Binder designs against ribosomal protein bL21

The target is large ribosomal subunit protein bL21 from a Planctomycetota bacterium.

Target sequence: MYAVIQDRNRQYKATAGERLTLDRAEHEVGATFEMPVLLVSDGATVKVGAPFVAGAKAVCKVVSHTRGDKITVGKFKRRKHMTNRRKGFRAELTVIEVVSINA

Starting minibinder sequence: GAQERREREYLDMQRNLIGLMRQIFREMAAAGNARLIREIYAGIMRNMDYALERAPSAEVERRLRRRIAATTRLVRAALRAQ

Computed backbone of the complex, before any changes:
């Protein structure tokens, strides 16, 4: 069974037990939360939402928060001028585990 | 500006979703179950109607309609191959 889940402006194909890396989420490490499901399939059947599948949710748990793009954090960005990290900081990310897909 | 960014983000989001749905459709078509193929197609079409209603501009709507038409052709070809 897999689902297509929606987080903000991104979609992810997800299976229970899988880890996904999202844009930084405000949940604390260890917290569980639900994400809306756009589509779910068990291989033999499929449900497609318009836009969301009614009654379907993906239960996720925050594994960690991290920063993704160390290349952008000034290794290559010192070309012609000083860059203020506040305005253009990169890649605050959240790793989650898909605990279950309830369809 | 912000409007162009919103339009681009909306179009990209819908393109990605349509692509995922086409991939799933191909997998189900390979399994050869015509009834399930028709059911997923109906669901995809309802989802795309929802996306068209929320298109932020006529240009985005027009581009989405083109991708939807392409998807419709793929589905019809798969049903004929059953």

All structures and binding effects described here come from computation, not measurement.

1. The first design applies E9L/M13Q to helix 1 of the starting binder, where Glu9 grazes target Asn9 and Met13 packs against that same loop residue. The pair is predicted to be damaging, and the start remains the running best. The variant has no reliable pose from which to read new contacts. Replacing methionine with a polar amide may spoil the packing on target Asn9, but the effects of the two edits cannot be separated.

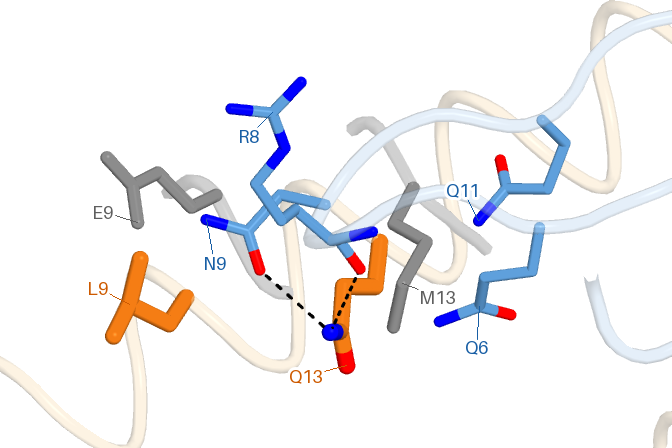
E9L/M13Q, with the old side chains in gray, the new ones in orange, and target Gln6, Arg8, Asn9 and Gln11 in blue. These views use one predicted model apiece and draw its polar contacts as dashes; the text counts only contacts that most of the models share.

2. I24Y changes a helix 1 isoleucine that rests on target Tyr2 and Leu39, both in strands. The modelled interaction gets much weaker. The binder can no longer be placed with confidence, possibly because a rigid ring with a polar tip fits poorly where a compact aliphatic side chain sat.

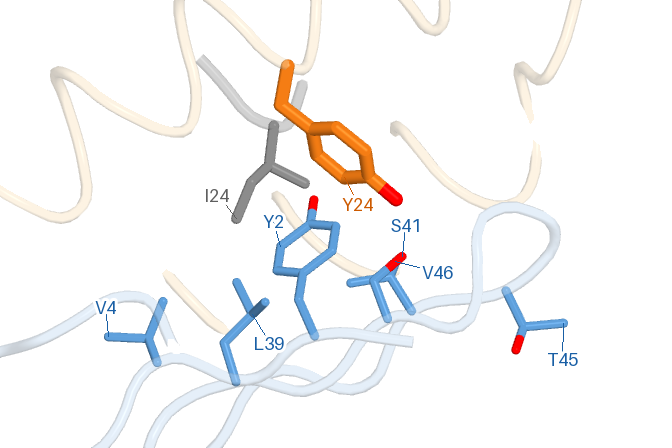
I24Y overlaid on the earlier design's pose, near target Tyr2, Val4, Leu39 and Val46.

3. Binder Asn16, in helix 1, makes only marginal contact with target Gln11, and N16E turns it into glutamate. This edit is predicted to be damaging. No dependable pose emerges, and so light a starting contact explains little, though the extra length or the negative charge may be unwelcome beside this target strand.

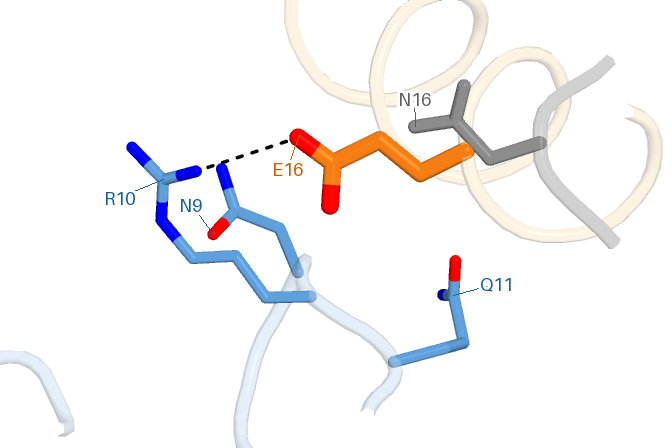
N16E beside target Asn9, Arg10 and Gln11.

4. I24N puts a small amide in place of the binder isoleucine that lies against target Tyr2 and Leu39. The prediction is a much weaker interaction, with the binder's placement uncertain. A likely reason is that asparagine offers less nonpolar surface and is costly to bury without hydrogen-bond partners.

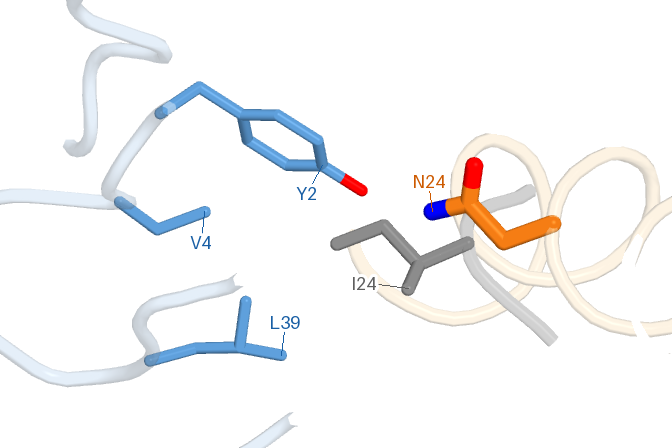
I24N superimposed on the earlier design's pose, with target Tyr2, Val4 and Leu39.

5. With I24M, the same binder contact on target Tyr2 and Leu39 passes to a flexible, unbranched side chain. The modelled interaction gets weaker, though by less than with tyrosine or asparagine. The pose is again unresolved. Staying hydrophobic and free of a bulky ring probably limits the loss, while isoleucine's branched shape seems to matter too.

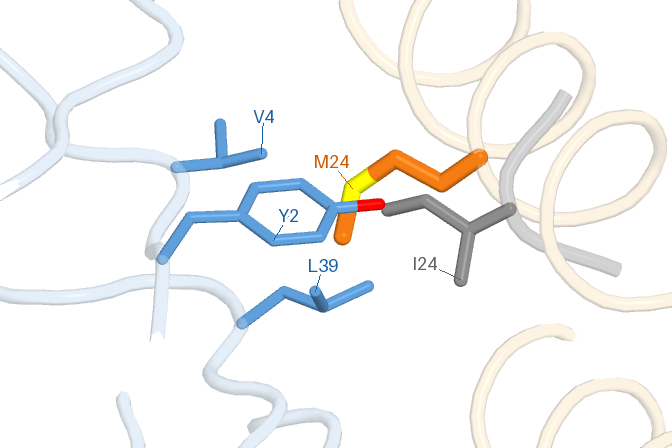
I24M next to target Tyr2, Val4 and Leu39.

6. I24Y/Y50I edits two helices at once: binder Ile24 sits on target Tyr2 and Leu39, and binder Tyr50, in helix 2, lies against the target loop at Ala50 and Pro51. The combination is predicted to be severely damaging and yields no trustworthy pose. I24Y alone already causes a large loss, so this design shows only that Y50I does not rescue it.

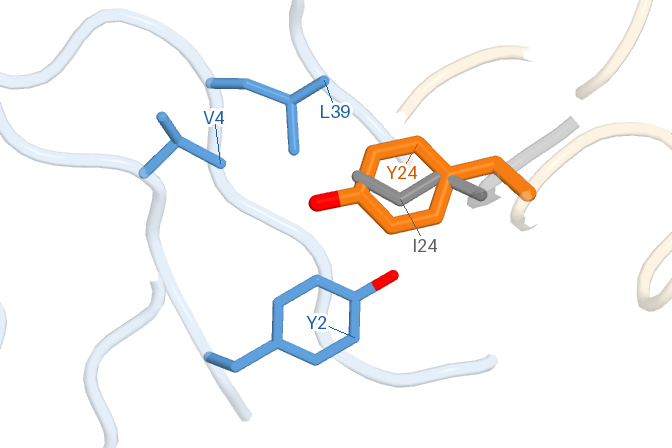
The I24Y edit laid onto the earlier design's pose, with target Tyr2, Val4 and Leu39.

7. In helix 2, binder Asn47 hydrogen-bonds to the backbone of target Gly49, and N47D swaps its amide for a carboxylate of similar size. The modelled interaction weakens sharply, leaving no clear binding geometry. Asparagine can donate a hydrogen bond and aspartate ordinarily cannot, so the edit plausibly leaves a negative charge facing backbone carbonyl oxygens.

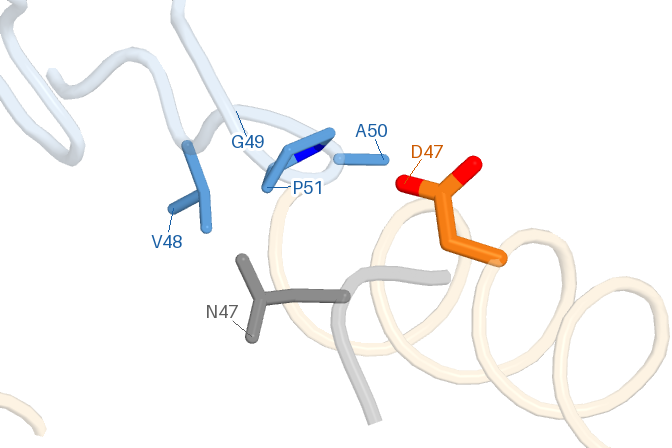
N47D overlaid on the earlier design's pose, beside target Val48, Gly49, Ala50 and Pro51.

8. I24W brings the largest aromatic side chain to the point where binder Ile24 meets target Tyr2 and Leu39. It is predicted to be highly damaging. There is no reliable pose to inspect, but the tyrosine, asparagine, methionine and tryptophan designs together suggest a site that prefers a compact, branched hydrophobic residue.

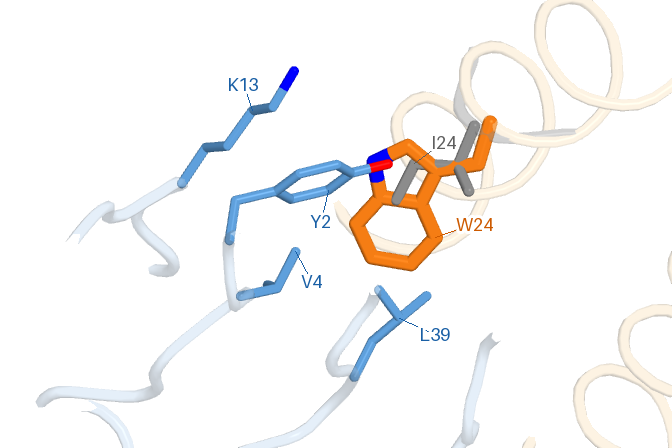
I24W set on the earlier design's pose, among target Tyr2, Val4, Lys13 and Leu39.

9. L36Y/N47I alters helix 2 at binder Leu36, which brushes target Ala44, and at Asn47, which bonds to the backbone of target Gly49. The modelled interaction gets weaker, so the start is still the running best. The new contacts are uncertain. Isoleucine cannot make the side-chain hydrogen bond, which may account for the loss, although the tyrosine's share is unknown.

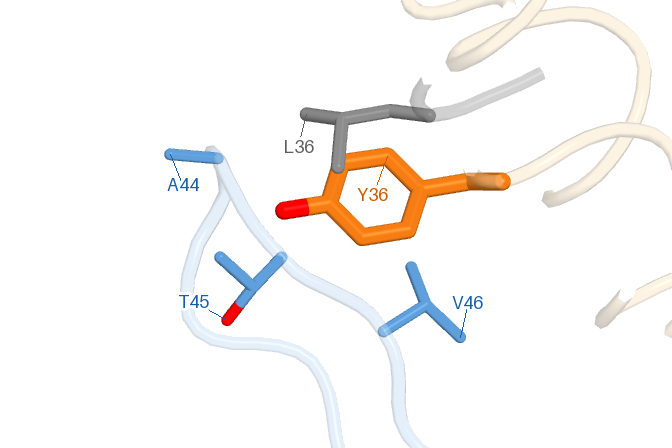
The L36Y edit near target Ala44, Thr45 and Val46.

10. I44F places an aromatic ring in helix 2, where binder Ile44 just reaches target Val48. The edit is predicted to be strongly advantageous, and this design becomes the running best, carrying Phe44 forward. Phe44 itself still only grazes target Val48, and binder Ile24 loses its packing on target Leu39, so these contacts do not explain the gain. The larger side chain may adjust how the helices sit on the target; in keeping with that, binder Asn16 now hydrogen-bonds to target Gln11.

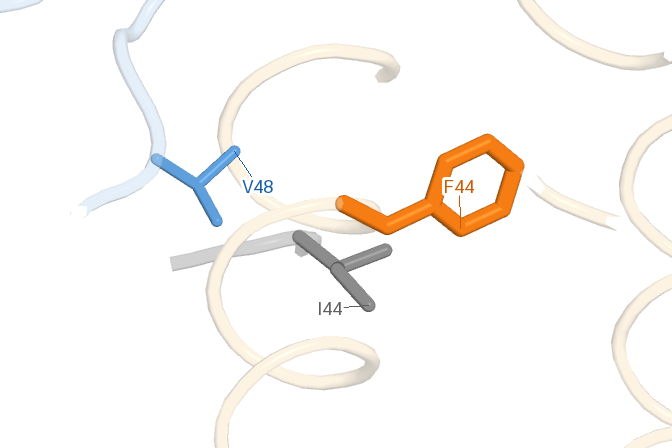
I44F with target Val48.

11. M13V/N16H changes two helix 1 residues of the running best. Binder Met13 packs against target Asn9, while Asn16 hydrogen-bonds to both the backbone and the side chain of target Gln11. The modelled interaction gets far weaker, and no convincing pose remains. Valine may be too short to replace methionine, and histidine may not reproduce the amide's bonding geometry; either or both could be responsible.

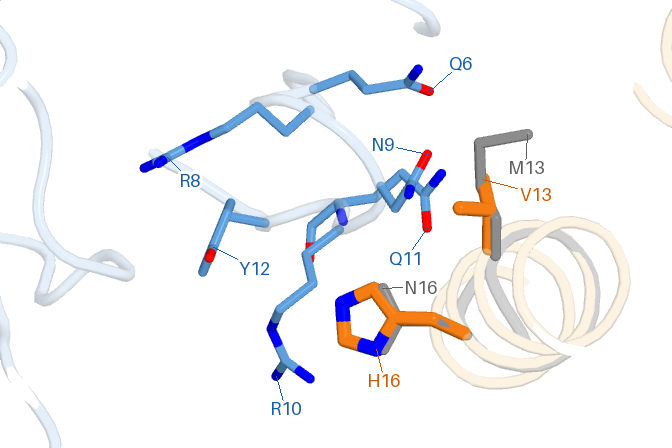
M13V/N16H superimposed on the earlier design's pose, with target residues including Asn9, Arg10, Gln11 and Tyr12.

12. Binder Arg15, in helix 1, has no persistent contact with the target, and R15Y replaces it with tyrosine. This is predicted to be very damaging. Tyr15 makes no lasting contact either, so the interface offers no direct explanation. An effect on the binder's charge or helix stability is possible.

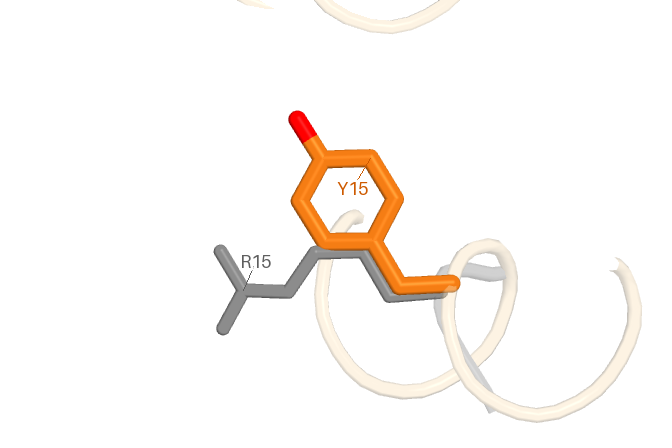
R15Y, with no target residue close enough to be drawn.

13. N16Q adds one methylene to the binder side chain that bonds to the backbone and side chain of target Gln11. A much weaker modelled interaction follows, without a well-defined pose. Because the amide is retained, reach is the likely issue: the longer side chain may overshoot its partners. That would also fit the loss with the similarly long glutamate in design 3.

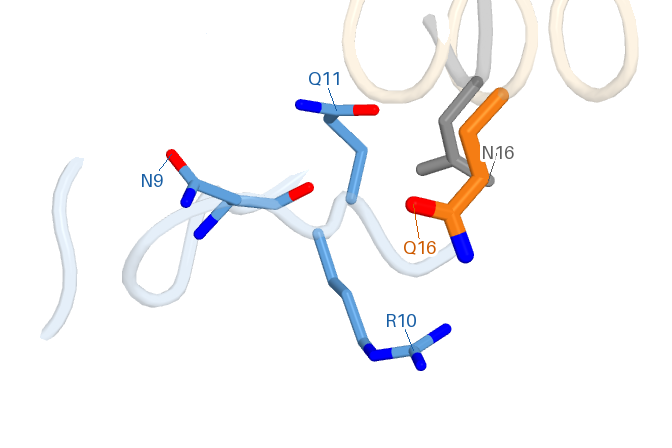
N16Q alongside target Asn9, Arg10 and Gln11.

14. I40S/N47M edits helix 2, where binder Ile40 packs against target Val46 and Asn47, in the running best, bonds to the target backbone at Gly49 and Pro51. The pair is predicted to be severely damaging. Ser40 now hydrogen-bonds to target Tyr2, and Met47 lies against target Leu38, Leu39 and Val48. Elsewhere, binder Ile24 and Met28 gain contacts with target Lys13 and Tyr2, respectively, while binder Leu17, Met21 and Leu36 lose theirs with target Leu38, Leu39 and Thr45. The interface appears to shift, and its new contacts seem not to repay the lost backbone bonds and nonpolar packing. Neither edit can be blamed alone.

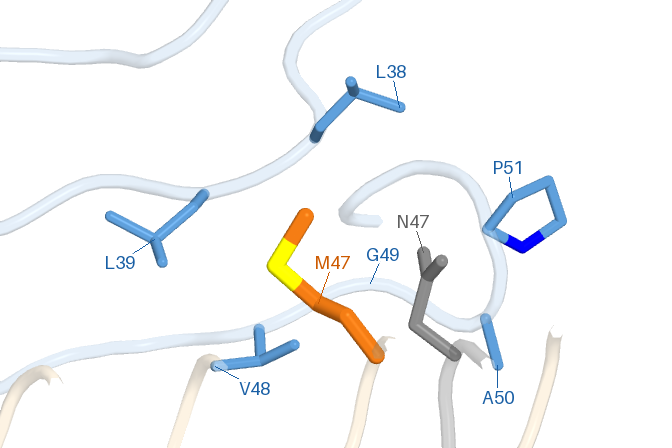
The N47M edit with target Leu38, Leu39 and the stretch from Val48 to Pro51.

15. R35V shortens a helix 2 arginine that hydrogen-bonds to the backbone of target Ala44. The modelled interaction gets much weaker. Val35 has no stable contact with the target, which suggests that holding this loop takes a long side chain able to donate a hydrogen bond. Valine's low helix propensity could add to the cost.

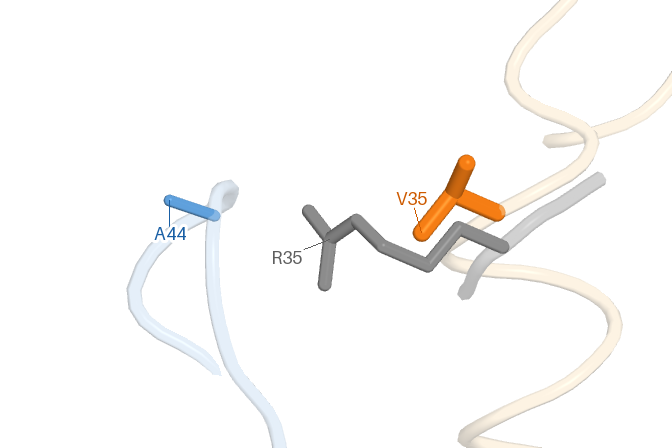
R35V near target Ala44.

16. L20M/G43Y replaces binder Leu20, which packs from helix 1 against target Gln11 and Tyr12, and Gly43, which lightly meets target Val48 from helix 2. Together the edits are predicted to be highly damaging, and the binder's position becomes uncertain. A tyrosine where there was no side chain may crowd the interface, or methionine may fit the strand less well than leucine; this design cannot distinguish the two.

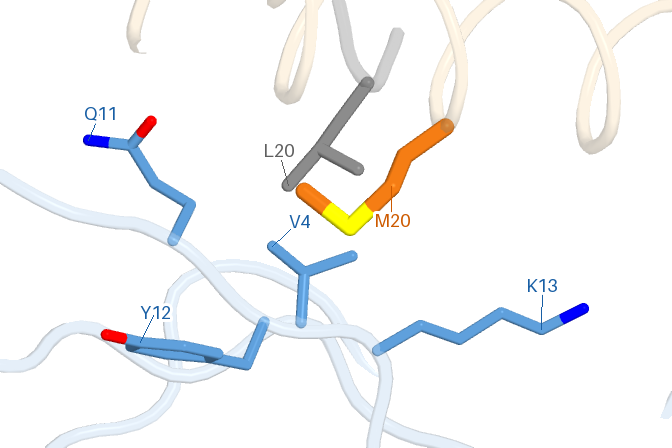
The L20M edit among target Val4, Gln11, Tyr12 and Lys13.

17. I40A/E59R trims binder Ile40, which rests on target Val46, and reverses the charge of Glu59, a helix 3 residue with no regular target contact. The modelled interaction gets stronger, and both edits join Phe44 in the new running best. Ala40 still packs against target Val46, Arg59 makes no sustained contact, and binder Ile24 regains target Leu39 while also reaching target Lys13. A smaller residue that stays nonpolar may let the helices settle more snugly, but the charge change could contribute as well, and neither edit is tested alone.

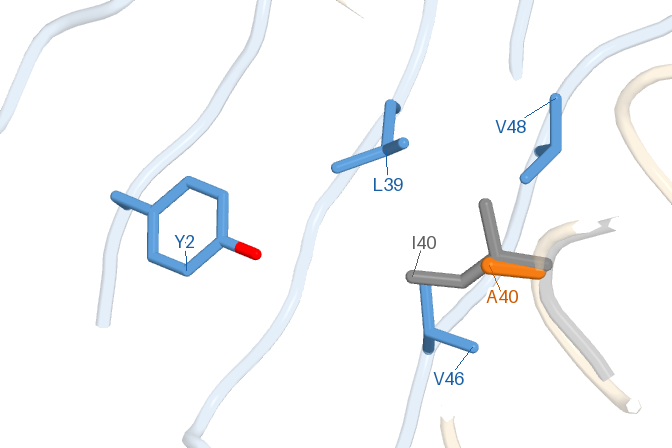
The I40A edit with target Tyr2, Leu39, Val46 and Val48.

18. Q23D introduces an acid in helix 1, where binder Gln23 skims target Lys13. The edit is predicted to be tolerated, with essentially no change, and is not carried forward. Asp23 forms no steady contact despite the nearby positive charge, so the original light touch probably contributes little.

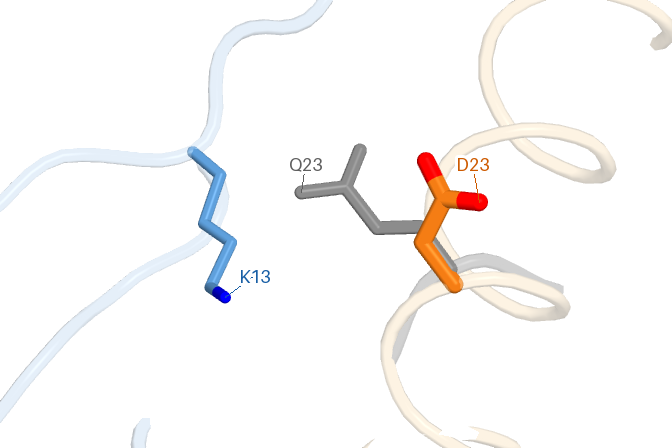
Q23D beside target Lys13.

19. N16L/R35W puts hydrophobic side chains at binder Asn16, which hydrogen-bonds to target Gln11, and Arg35, which bonds to the backbone of target Ala44. The modelled interaction is far weaker than that of the running best, and no reliable pose is found. Leucine cannot make the amide's bonds, and tryptophan is unlikely to mimic arginine's flexible reach. The edits are not separated here, but earlier single edits point to both positions being sensitive.

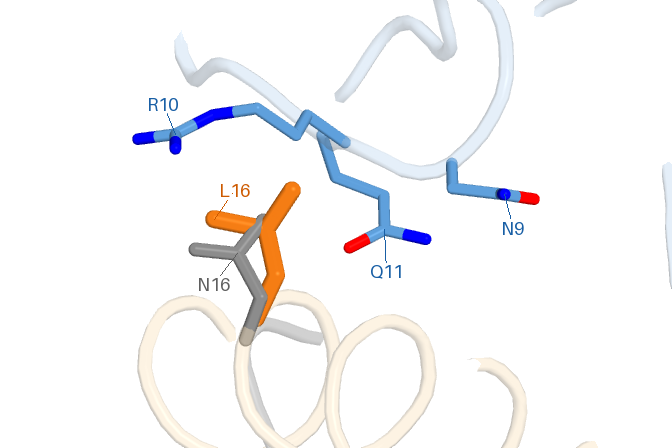
The N16L edit overlaid on the earlier design's pose, with target Asn9, Arg10 and Gln11.

The best design overall is design 17, which differs from the start by I40A/I44F/E59R. It is predicted to interact much more strongly than the start, and its interface is modelled with confidence.

Final sequence: GAQERREREYLDMQRNLIGLMRQIFREMAAAGNARLIREAYAGFMRNMDYALERAPSARVERRLRRRIAATTRLVRAALRAQ

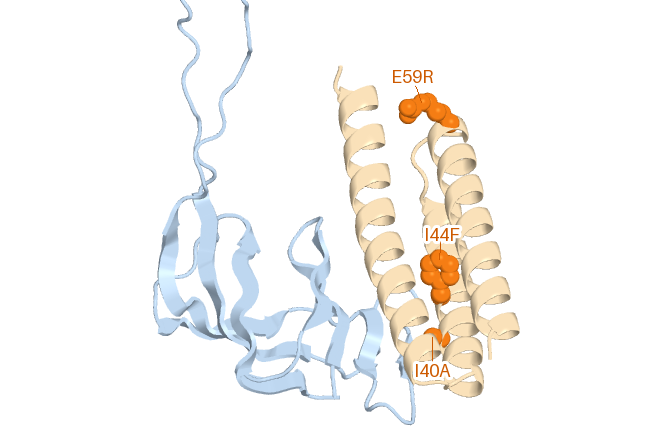
The whole final complex, with the target in pale blue, the binder in pale orange and the side chains changed by I40A/I44F/E59R as orange spheres.

For this target, the predictions favor two helices that lay nonpolar side chains across its strands and adjoining loops. From binder helix 1, Met13 meets target Asn9, Leu17 meets Gln11 and Leu38, Leu20 meets Gln11 and Tyr12, Met21 meets Leu39, and Met28 meets Val46. Binder position 24, against target Tyr2, Lys13 and Leu39, favors isoleucine over every alternative tried. From helix 2, binder Leu36 and Ala40 cover target Val46, and binder Tyr50 rests on target Ala50 and Pro51. Most of these roles are read from the structure and not isolated by single edits. Phenylalanine at binder position 44 gives the clearest predicted gain despite little direct contact, while alanine at 40 is supported only together with Arg59.

The predictions also favor polar side chains of the right length to bond with the target backbone: binder Asn16 to target Gln11, Arg35 to target Ala44, and Asn47 to target Gly49. Binder Glu27 adds a modelled salt bridge to target Lys13, though no edit tests it. The changes to avoid are aromatic or polar residues at binder position 24, longer side chains at 16, an acid at 47, and a short nonpolar residue at 35. Binder position 23 tolerates aspartate, but the predicted cost of R15Y warns against assuming that a residue without target contacts is free to change.